The target is an HTH hxlR-type domain-containing protein.

Target sequence: MVNFTVKGNNYNCYIAFTLELISGKWKTLILWYLIDGKKRFGELQKLMPLCSQRMLTRQLRELERDGIIVRKIYKQIPPKVEYSLSQQGETLTPMLKFACDWGTKRADRMNGKIDNKKPTTPQIFLES

Starting nanobody sequence: QVQLQESGGGLVQPGGSLRLSCAASGFTLSDYAMSWVRQAPGEGREWVSTILQNSGLTYYADSVKGRFTIARDNVKNTLYLLMDSLKSDDTAVYYCARGAFSIPSMKYWGQGTQVTVSS

Folding the sequences together gives this model.
Amino acid sequence: MVNFTVKGNNYNCYIAFTLELISGKWKTLILWYLIDGKKRFGELQKLMPLCSQRMLTRQLRELERDGIIVRKIYKQIPPKVEYSLSQQGETLTPMLKFACDWGTKRADRMNGKIDNKKPTTPQIFLES
Amino acid sequence: QVQLQESGGGLVQPGGSLRLSCAASGFTLSDYAMSWVRQAPGEGREWVSTILQNSGLTYYADSVKGRFTIARDNVKNTLYLLMDSLKSDDTAVYYCARGAFSIPSMKYWGQGTQVTVSS
Repeated sequence: MVNFTVKGNNYNCYIAFTLELISGKWKTLILWYLIDGKKRFGELQKLMPLCSQRMLTRQLRELERDGIIVRKIYKQIPPKVEYSLSQQGETLTPMLKFACDWGTKRADRMNGKIDNKKPTTPQIFLES
Repeated sequence: QVQLQESGGGLVQPGGSLRLSCAASGFTLSDYAMSWVRQAPGEGREWVSTILQNSGLTYYADSVKGRFTIARDNVKNTLYLLMDSLKSDDTAVYYCARGAFSIPSMKYWGQGTQVTVSS
């Protein structure tokens, strides 16, 4: 049994700690959509129309609190607020890409659209 | 207005090298992940490489790993693809695009630059 403490919370494995920071439908999707670059709240809302404005606000605040995303406010008229992955948040990219690739193949197989006559070996994760 | 313009393509012999450039205007290059994508004659588009905006982490398709290098110059707002050890299979139109990995999610593209590798 592995035990460790972060900010007074106890965890029994490292993947449990990761899941607390980024798990859930909305947090994972926010991170996926931010891989491409910075976005405003309205842009994220368009990508996730089933996520209420209140829910999206809360998810973004939690991700910002945990250092996974950065919220940037530009002093202009009207004020501009943008969200992006932090440098640490960008290190989650291989996991997010694998999740997307796995999900794509699973969905196509369930619909009978993928015939794996020849496995491809594209690797999206790197040692860097 | 977002614009991307590639240059530096040309005819080269197998084993040769080229440097492609992509000048970006209308946005700051380092705010977005940037990619190179290529399309060989009669083929679909193939993702080649991505560089992430903040970390600068780079990713490559297996077919080009070890031979190609993606880089950017934030002062010149320009993306590069340094291509070494070129093969005939690398013959394609090369596009720069804003976004990472997923070609359908890339909304802004350049017009492309032709790279031809033949003896």

All structures here are computed, and the effect of each replacement is inferred from the predicted interface rather than measured.

## Position 32, lysine

What happens when the binder's Tyr32, in CDR1, changes to Lys?

Predicted affinity decreases, and the starting design remains the incumbent. The tyrosine rests against the target's Lys38, whereas the variant cannot be placed reliably on the target. Exchanging a ring for a positive charge beside another lysine is a plausible cause.

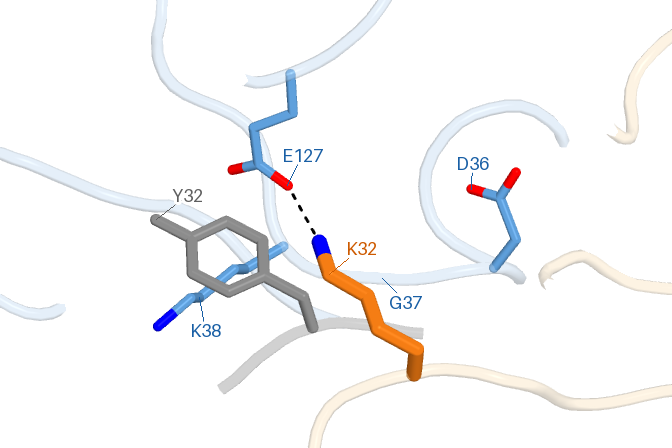
Tyr32 to Lys, with the old side chain in gray, the new one in orange, and target residues Asp36, Gly37, Lys38 and Glu127 in blue. Dashes in these pictures mark polar contacts in a single prediction; the discussion ignores those that don't recur across predictions.

## Position 31, glutamate

Does lengthening the binder's Asp31 to Glu matter?

Predicted affinity is essentially unchanged, so the incumbent stays. Both acids form a salt bridge with the target's Lys38, although with glutamate the binder shifts and this residue's close packing is lost. Charge may count for more than length here.

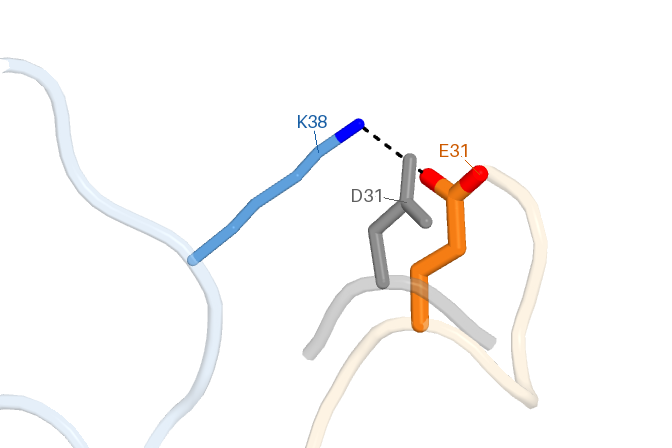
Asp31 to Glu, beside the target's Lys38.

## Position 32, isoleucine

How does the binder fare with Tyr32 to Ile?

This replacement is predicted to impair binding and is dropped. No dependable arrangement emerges to show whether isoleucine reaches the target's Lys38 as tyrosine does. Since an uncharged residue also loses ground, the flat aromatic ring itself probably matters.

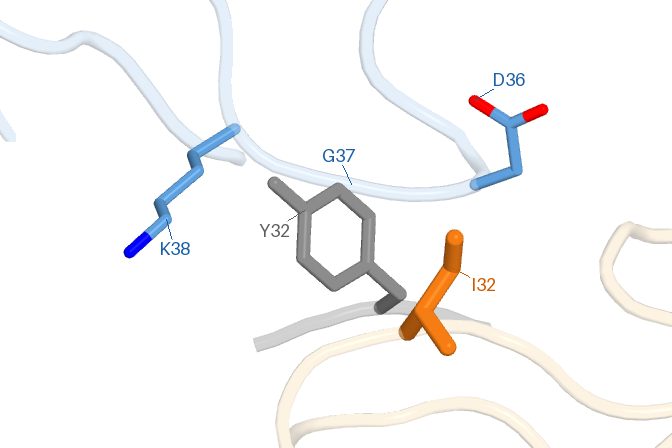
Tyr32 to Ile, with target residues Asp36, Gly37 and Lys38.

## Positions 52 and 100

What comes of pairing Leu52 to His in CDR2 with Ala100 to Arg in CDR3?

Predicted affinity decreases sharply, and neither is kept. In the incumbent, Leu52 lies against the target's Glu90 and Thr93, and the backbone of Ala100 hydrogen-bonds to the target's Asp36. The variant's placement is uncertain. Either polar newcomer could disturb these contacts, but their effects cannot be separated.

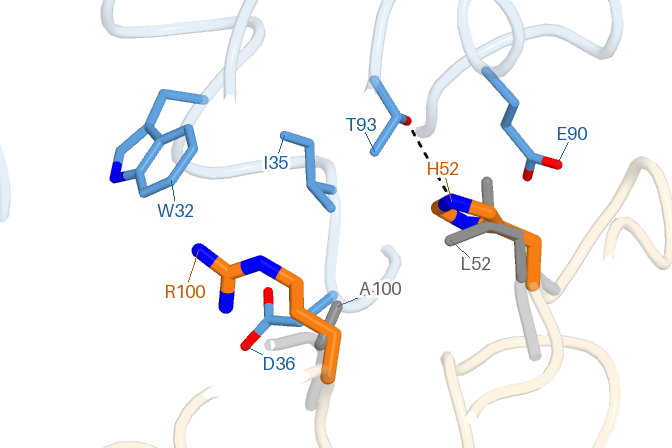
Leu52 to His and Ala100 to Arg, among target residues Trp32, Ile35, Asp36, Glu90 and Thr93.

## Positions 32 and 55

What if the binder takes both Tyr32 to Pro and Ser55 to Arg?

The pair is predicted to impair binding, leaving the incumbent in place. It removes the ring beside the target's Lys38 and the hydroxyl that hydrogen-bonds to the target's Glu90, and proline also constrains the backbone. Without a trustworthy model of the complex, any of these could be responsible.

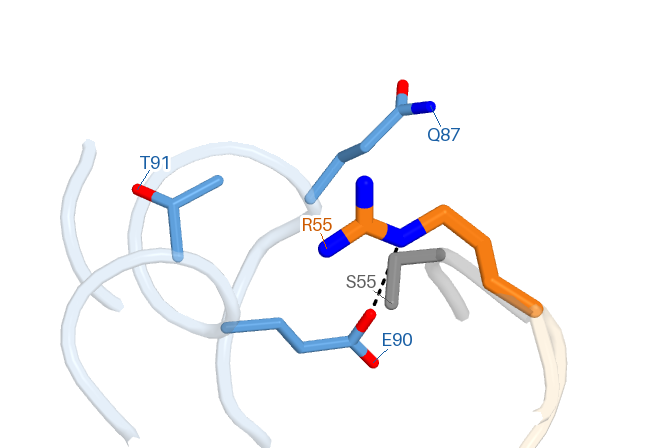
Ser55 to Arg, near target residues Gln87, Glu90 and Thr91.

## Positions 59 and 100

How do Tyr59 to His and Ala100 to Met affect the binder?

There is a large decrease in predicted affinity, and both are discarded. Tyr59 only grazes the target's Thr93, Pro94 and Ile124, while Ala100 reaches the target's Asp36 through its backbone, which methionine could also do in principle. The variant has no clear placement, and the old contacts do not explain so large a loss.

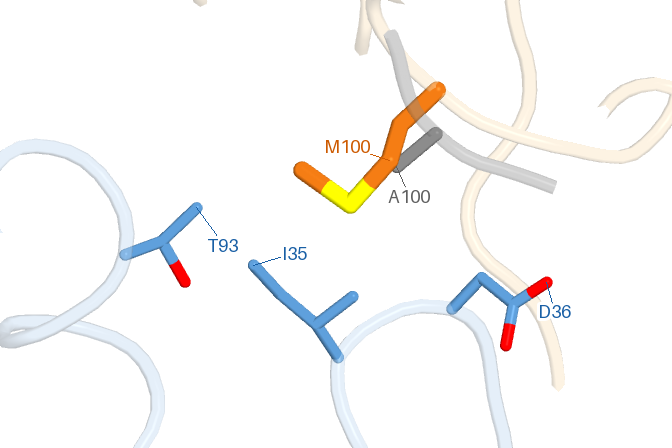
Ala100 to Met, with target residues Ile35, Asp36 and Thr93.

## Positions 52 and 57

What do two hydrophobic replacements in CDR2, Leu52 to Phe and Leu57 to Ile, do?

Predicted affinity decreases, so both leucines stay. Leu52 sits against the target's Glu90 and Thr93, whereas Leu57 has no consistent partner. That makes the bulkier ring at 52 the likelier cause, though it is not tested alone and the variant's geometry is unresolved.

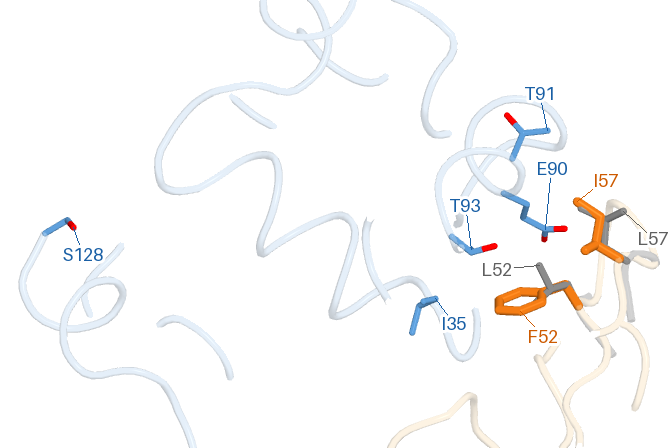
Leu52 to Phe and Leu57 to Ile, with target residues including Ile35, Glu90 and Thr93.

## Position 33, histidine

What is the effect of Ala33 to His in CDR1?

It is predicted to impair binding severely and is set aside. Ala33 nestles against the target's Asp36, and their backbones share a hydrogen bond. The variant finds no convincing fit, probably because backbones this close leave little room for a ring.

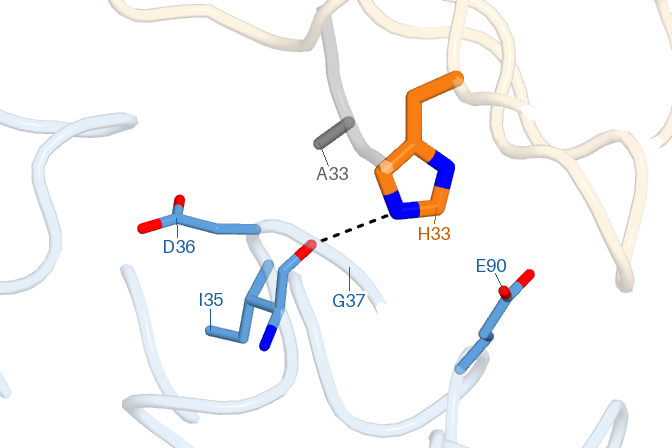
Ala33 to His, with target residues Ile35, Asp36, Gly37 and Glu90.

## Position 54, lysine

How does the binder respond to Asn54 to Lys in CDR2?

Predicted affinity increases, and this variant becomes the incumbent. Like asparagine, lysine hydrogen-bonds to the backbone of the target's Leu85, lies against the target's Glu90, and bonds to that glutamate through its own backbone. It trades a side-chain hydrogen bond with Glu90 for one with the target's Ser84. Longer reach and a positive charge near an acid may both help.

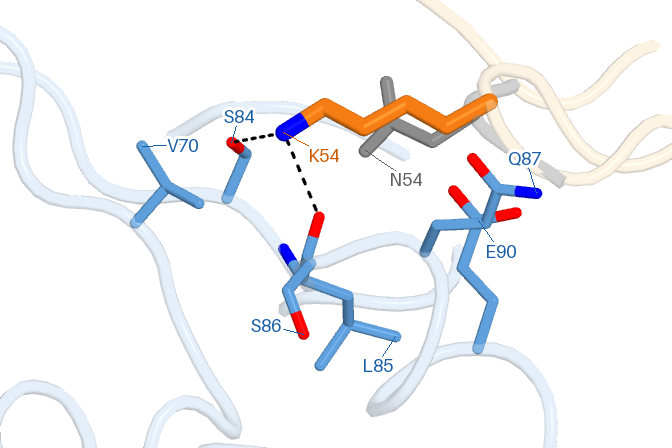
Asn54 to Lys, with target residues including Ser84, Leu85 and Glu90.

## Position 32, glutamate

With Lys54 now in the binder, what does Tyr32 to Glu do?

Predicted affinity decreases steeply, so tyrosine is retained. An acid might seem a natural partner for the target's Lys38, but no reliable complex supports that pairing. As with lysine and isoleucine here, losing the ring's broad contact surface is a reasonable explanation.

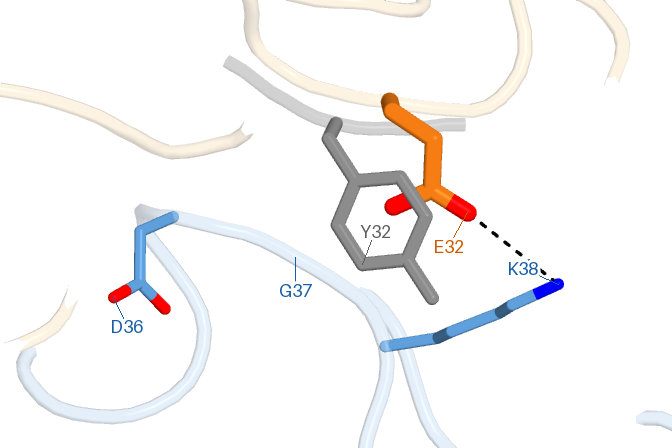
Tyr32 to Glu, beside target residues Asp36, Gly37 and Lys38.

## Positions 33 and 55

What follows from combining Ala33 to Tyr with Ser55 to His in the binder?

Together they are predicted to impair binding greatly, and the incumbent stands. Rings replace two small residues that sit close to the target's Asp36 and Glu90, respectively, and the binder's position becomes uncertain. Crowding at 33 would agree with the earlier histidine variant, but the change at 55 may contribute.

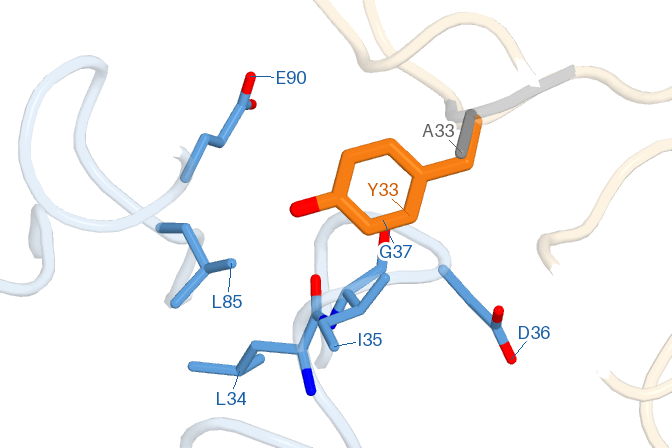
Ala33 to Tyr, with the variant laid onto the earlier design's pose near target residues Ile35, Asp36, Gly37 and Glu90.

## Positions 53 and 55

Where do Gln53 to Ser and Ser55 to Thr, both in CDR2, leave the design?

They are predicted to improve binding and join Lys54 in a new incumbent. Gln53 leans on the target's Glu90, whereas Ser53 gives it a backbone hydrogen bond. Thr55 preserves serine's hydroxyl, hydrogen bonds and packing with that glutamate. The binder shifts, and its Phe101 loses contact with the target's Ile35. The loop may now cradle Glu90 better, though neither replacement can be credited alone.

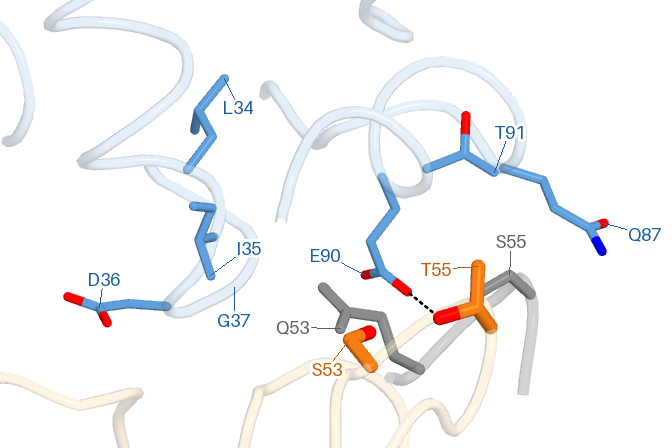
Gln53 to Ser and Ser55 to Thr, with target residues including Ile35, Gln87 and Glu90.

## Position 55, tyrosine

What happens if the binder's Thr55 then changes to Tyr?

Predicted affinity decreases, and Thr55 is kept. Tyrosine spreads over the target's Ser86, Gln87 and Glu90 but loses threonine's hydrogen bonds to Glu90. As the binder moves, its Leu57 meets Glu90, its Ser53 bonds to Glu90 by side chain instead of backbone, and its Lys54 loses the bonds to the target's Ser84 and Leu85. The added packing apparently cannot compensate.

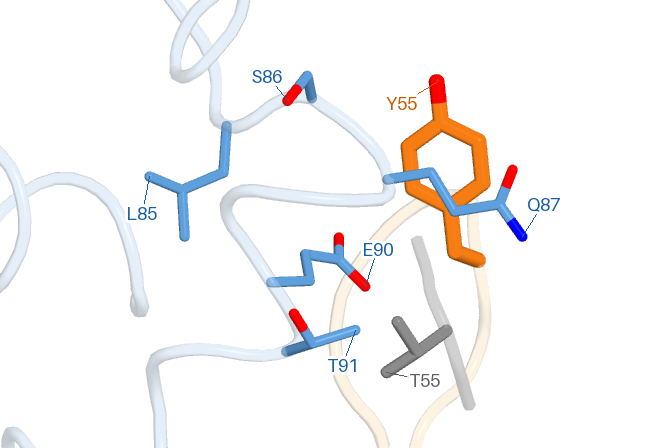
Thr55 to Tyr, with target residues including Ser86, Gln87 and Glu90.

## Positions 52 and 56

How does Leu52 to Phe fare alongside Gly56 to Ile in CDR2?

A large decrease in predicted affinity rules the pair out. Phe52 adds the target's Ile35 to leucine's contacts, while Ile56 has no steady partner where glycine brushes the target's Glu90. The shifted binder gains contacts through Lys54 and Tyr59, but Ser53 loses its backbone bond to Glu90 and Phe101 leaves the target's Thr93. Added bulk or the loss of glycine's flexibility may distort the loop.

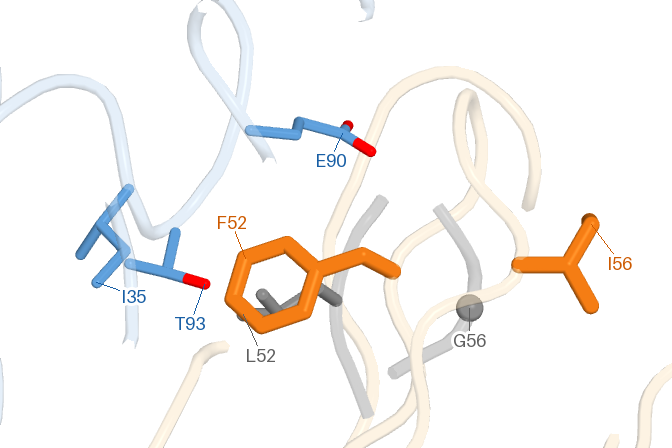
Leu52 to Phe and Gly56 to Ile, with target residues Ile35, Glu90 and Thr93.

## Positions 53 and 104

What about Ser53 to Lys in CDR2 with Pro104 to Tyr in CDR3?

This variant is predicted to impair binding strongly and is not carried forward. Lys53 keeps the backbone bond to the target's Glu90 and reaches its Gly37. Tyr104 meets the target's Pro119, where proline has no regular contact. However, the binder moves and its Lys54 no longer bonds to the target's Ser84 and Leu85, which may outweigh those gains.

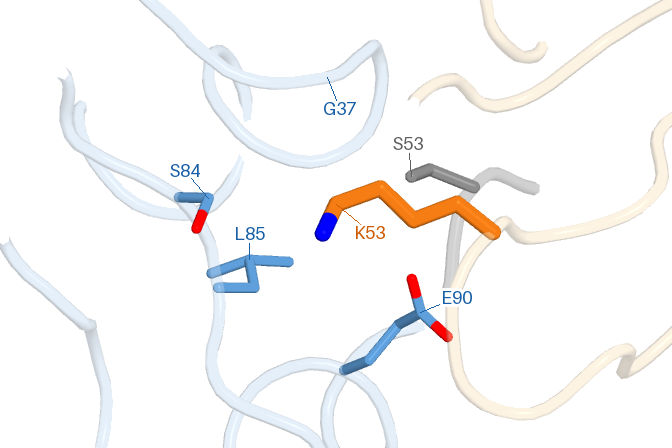
Ser53 to Lys, with target residues Gly37, Ser84, Leu85 and Glu90.

## Positions 100 and 101

What results from Ala100 to Tyr together with Phe101 to Val in CDR3?

Predicted affinity increases, making this variant the incumbent. Tyr100 keeps the backbone bond to the target's Asp36, takes over Phe101's contacts with the target's Thr93 and Lys97, and also meets its Ile35. Val101 settles against the target's Trp32 and Ile35 and adds a backbone bond to Asp36. The binder shifts, bringing its Tyr59 against the target's Pro94. Moving the ring along by a position seems to suit this surface, though the replacements are only tested together.

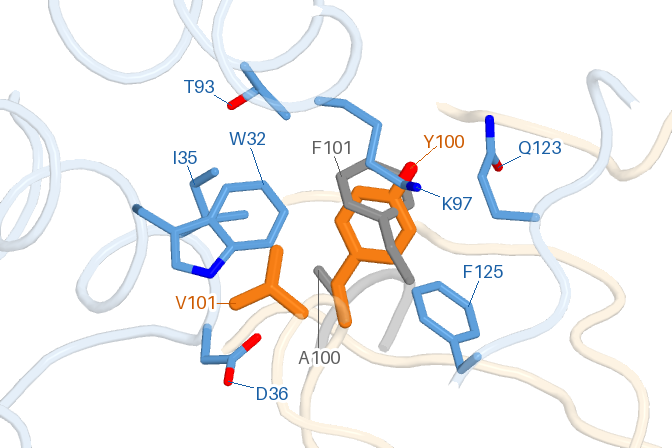
Ala100 to Tyr and Phe101 to Val, with the old binder laid onto the new pose near target residues Trp32, Ile35, Asp36, Thr93 and Lys97.

## The best design

Which design leads overall?

It carries Gln53 to Ser, Asn54 to Lys, Ser55 to Thr, Ala100 to Tyr and Phe101 to Val. Its predicted affinity is far higher than at the start, and its interface is modelled with moderate confidence.

Final sequence: QVQLQESGGGLVQPGGSLRLSCAASGFTLSDYAMSWVRQAPGEGREWVSTILSKTGLTYYADSVKGRFTIARDNVKNTLYLLMDSLKSDDTAVYYCARGYVSIPSMKYWGQGTQVTVSS

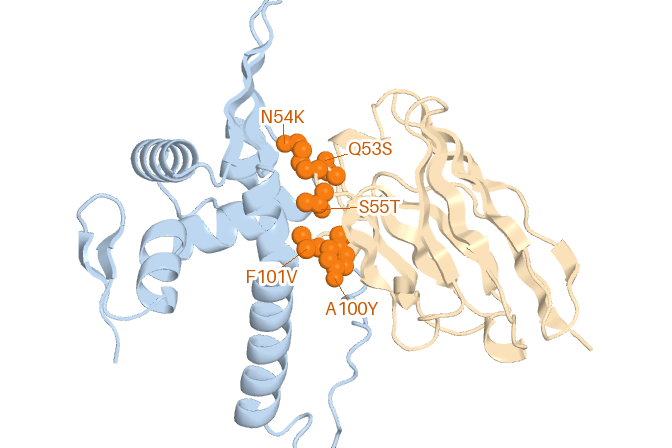
The whole final complex, with the target in pale blue, the binder in pale orange and side chains that differ from the start as orange spheres.

What does this target want from a binder?

In CDR1, facing the target's Asp36 to Lys38 stretch, the predictions favor an acid at 31, tyrosine at 32 and a small residue at 33. In CDR2, they favor a loop that hydrogen-bonds around the target's Glu90, with leucine at 52, serine at 53, a small hydroxyl-bearing residue at 55, and lysine at 54 reaching the target's Ser84 and Leu85. In CDR3, they favor Tyr100 paired with Val101 to cover the target's Trp32, Ile35, Thr93 and Lys97, while the backbone of binder residues 100 to 102 and the side chain of Ser102 bond to the target's Asp36.

The predictions argue against losing Tyr32 or putting rings at binder positions 33 and 55. Rings at 52 also look unfavorable, though that evidence comes only from paired replacements. Extra packing is not expected to pay when it costs CDR2 its hydrogen bonds to the target.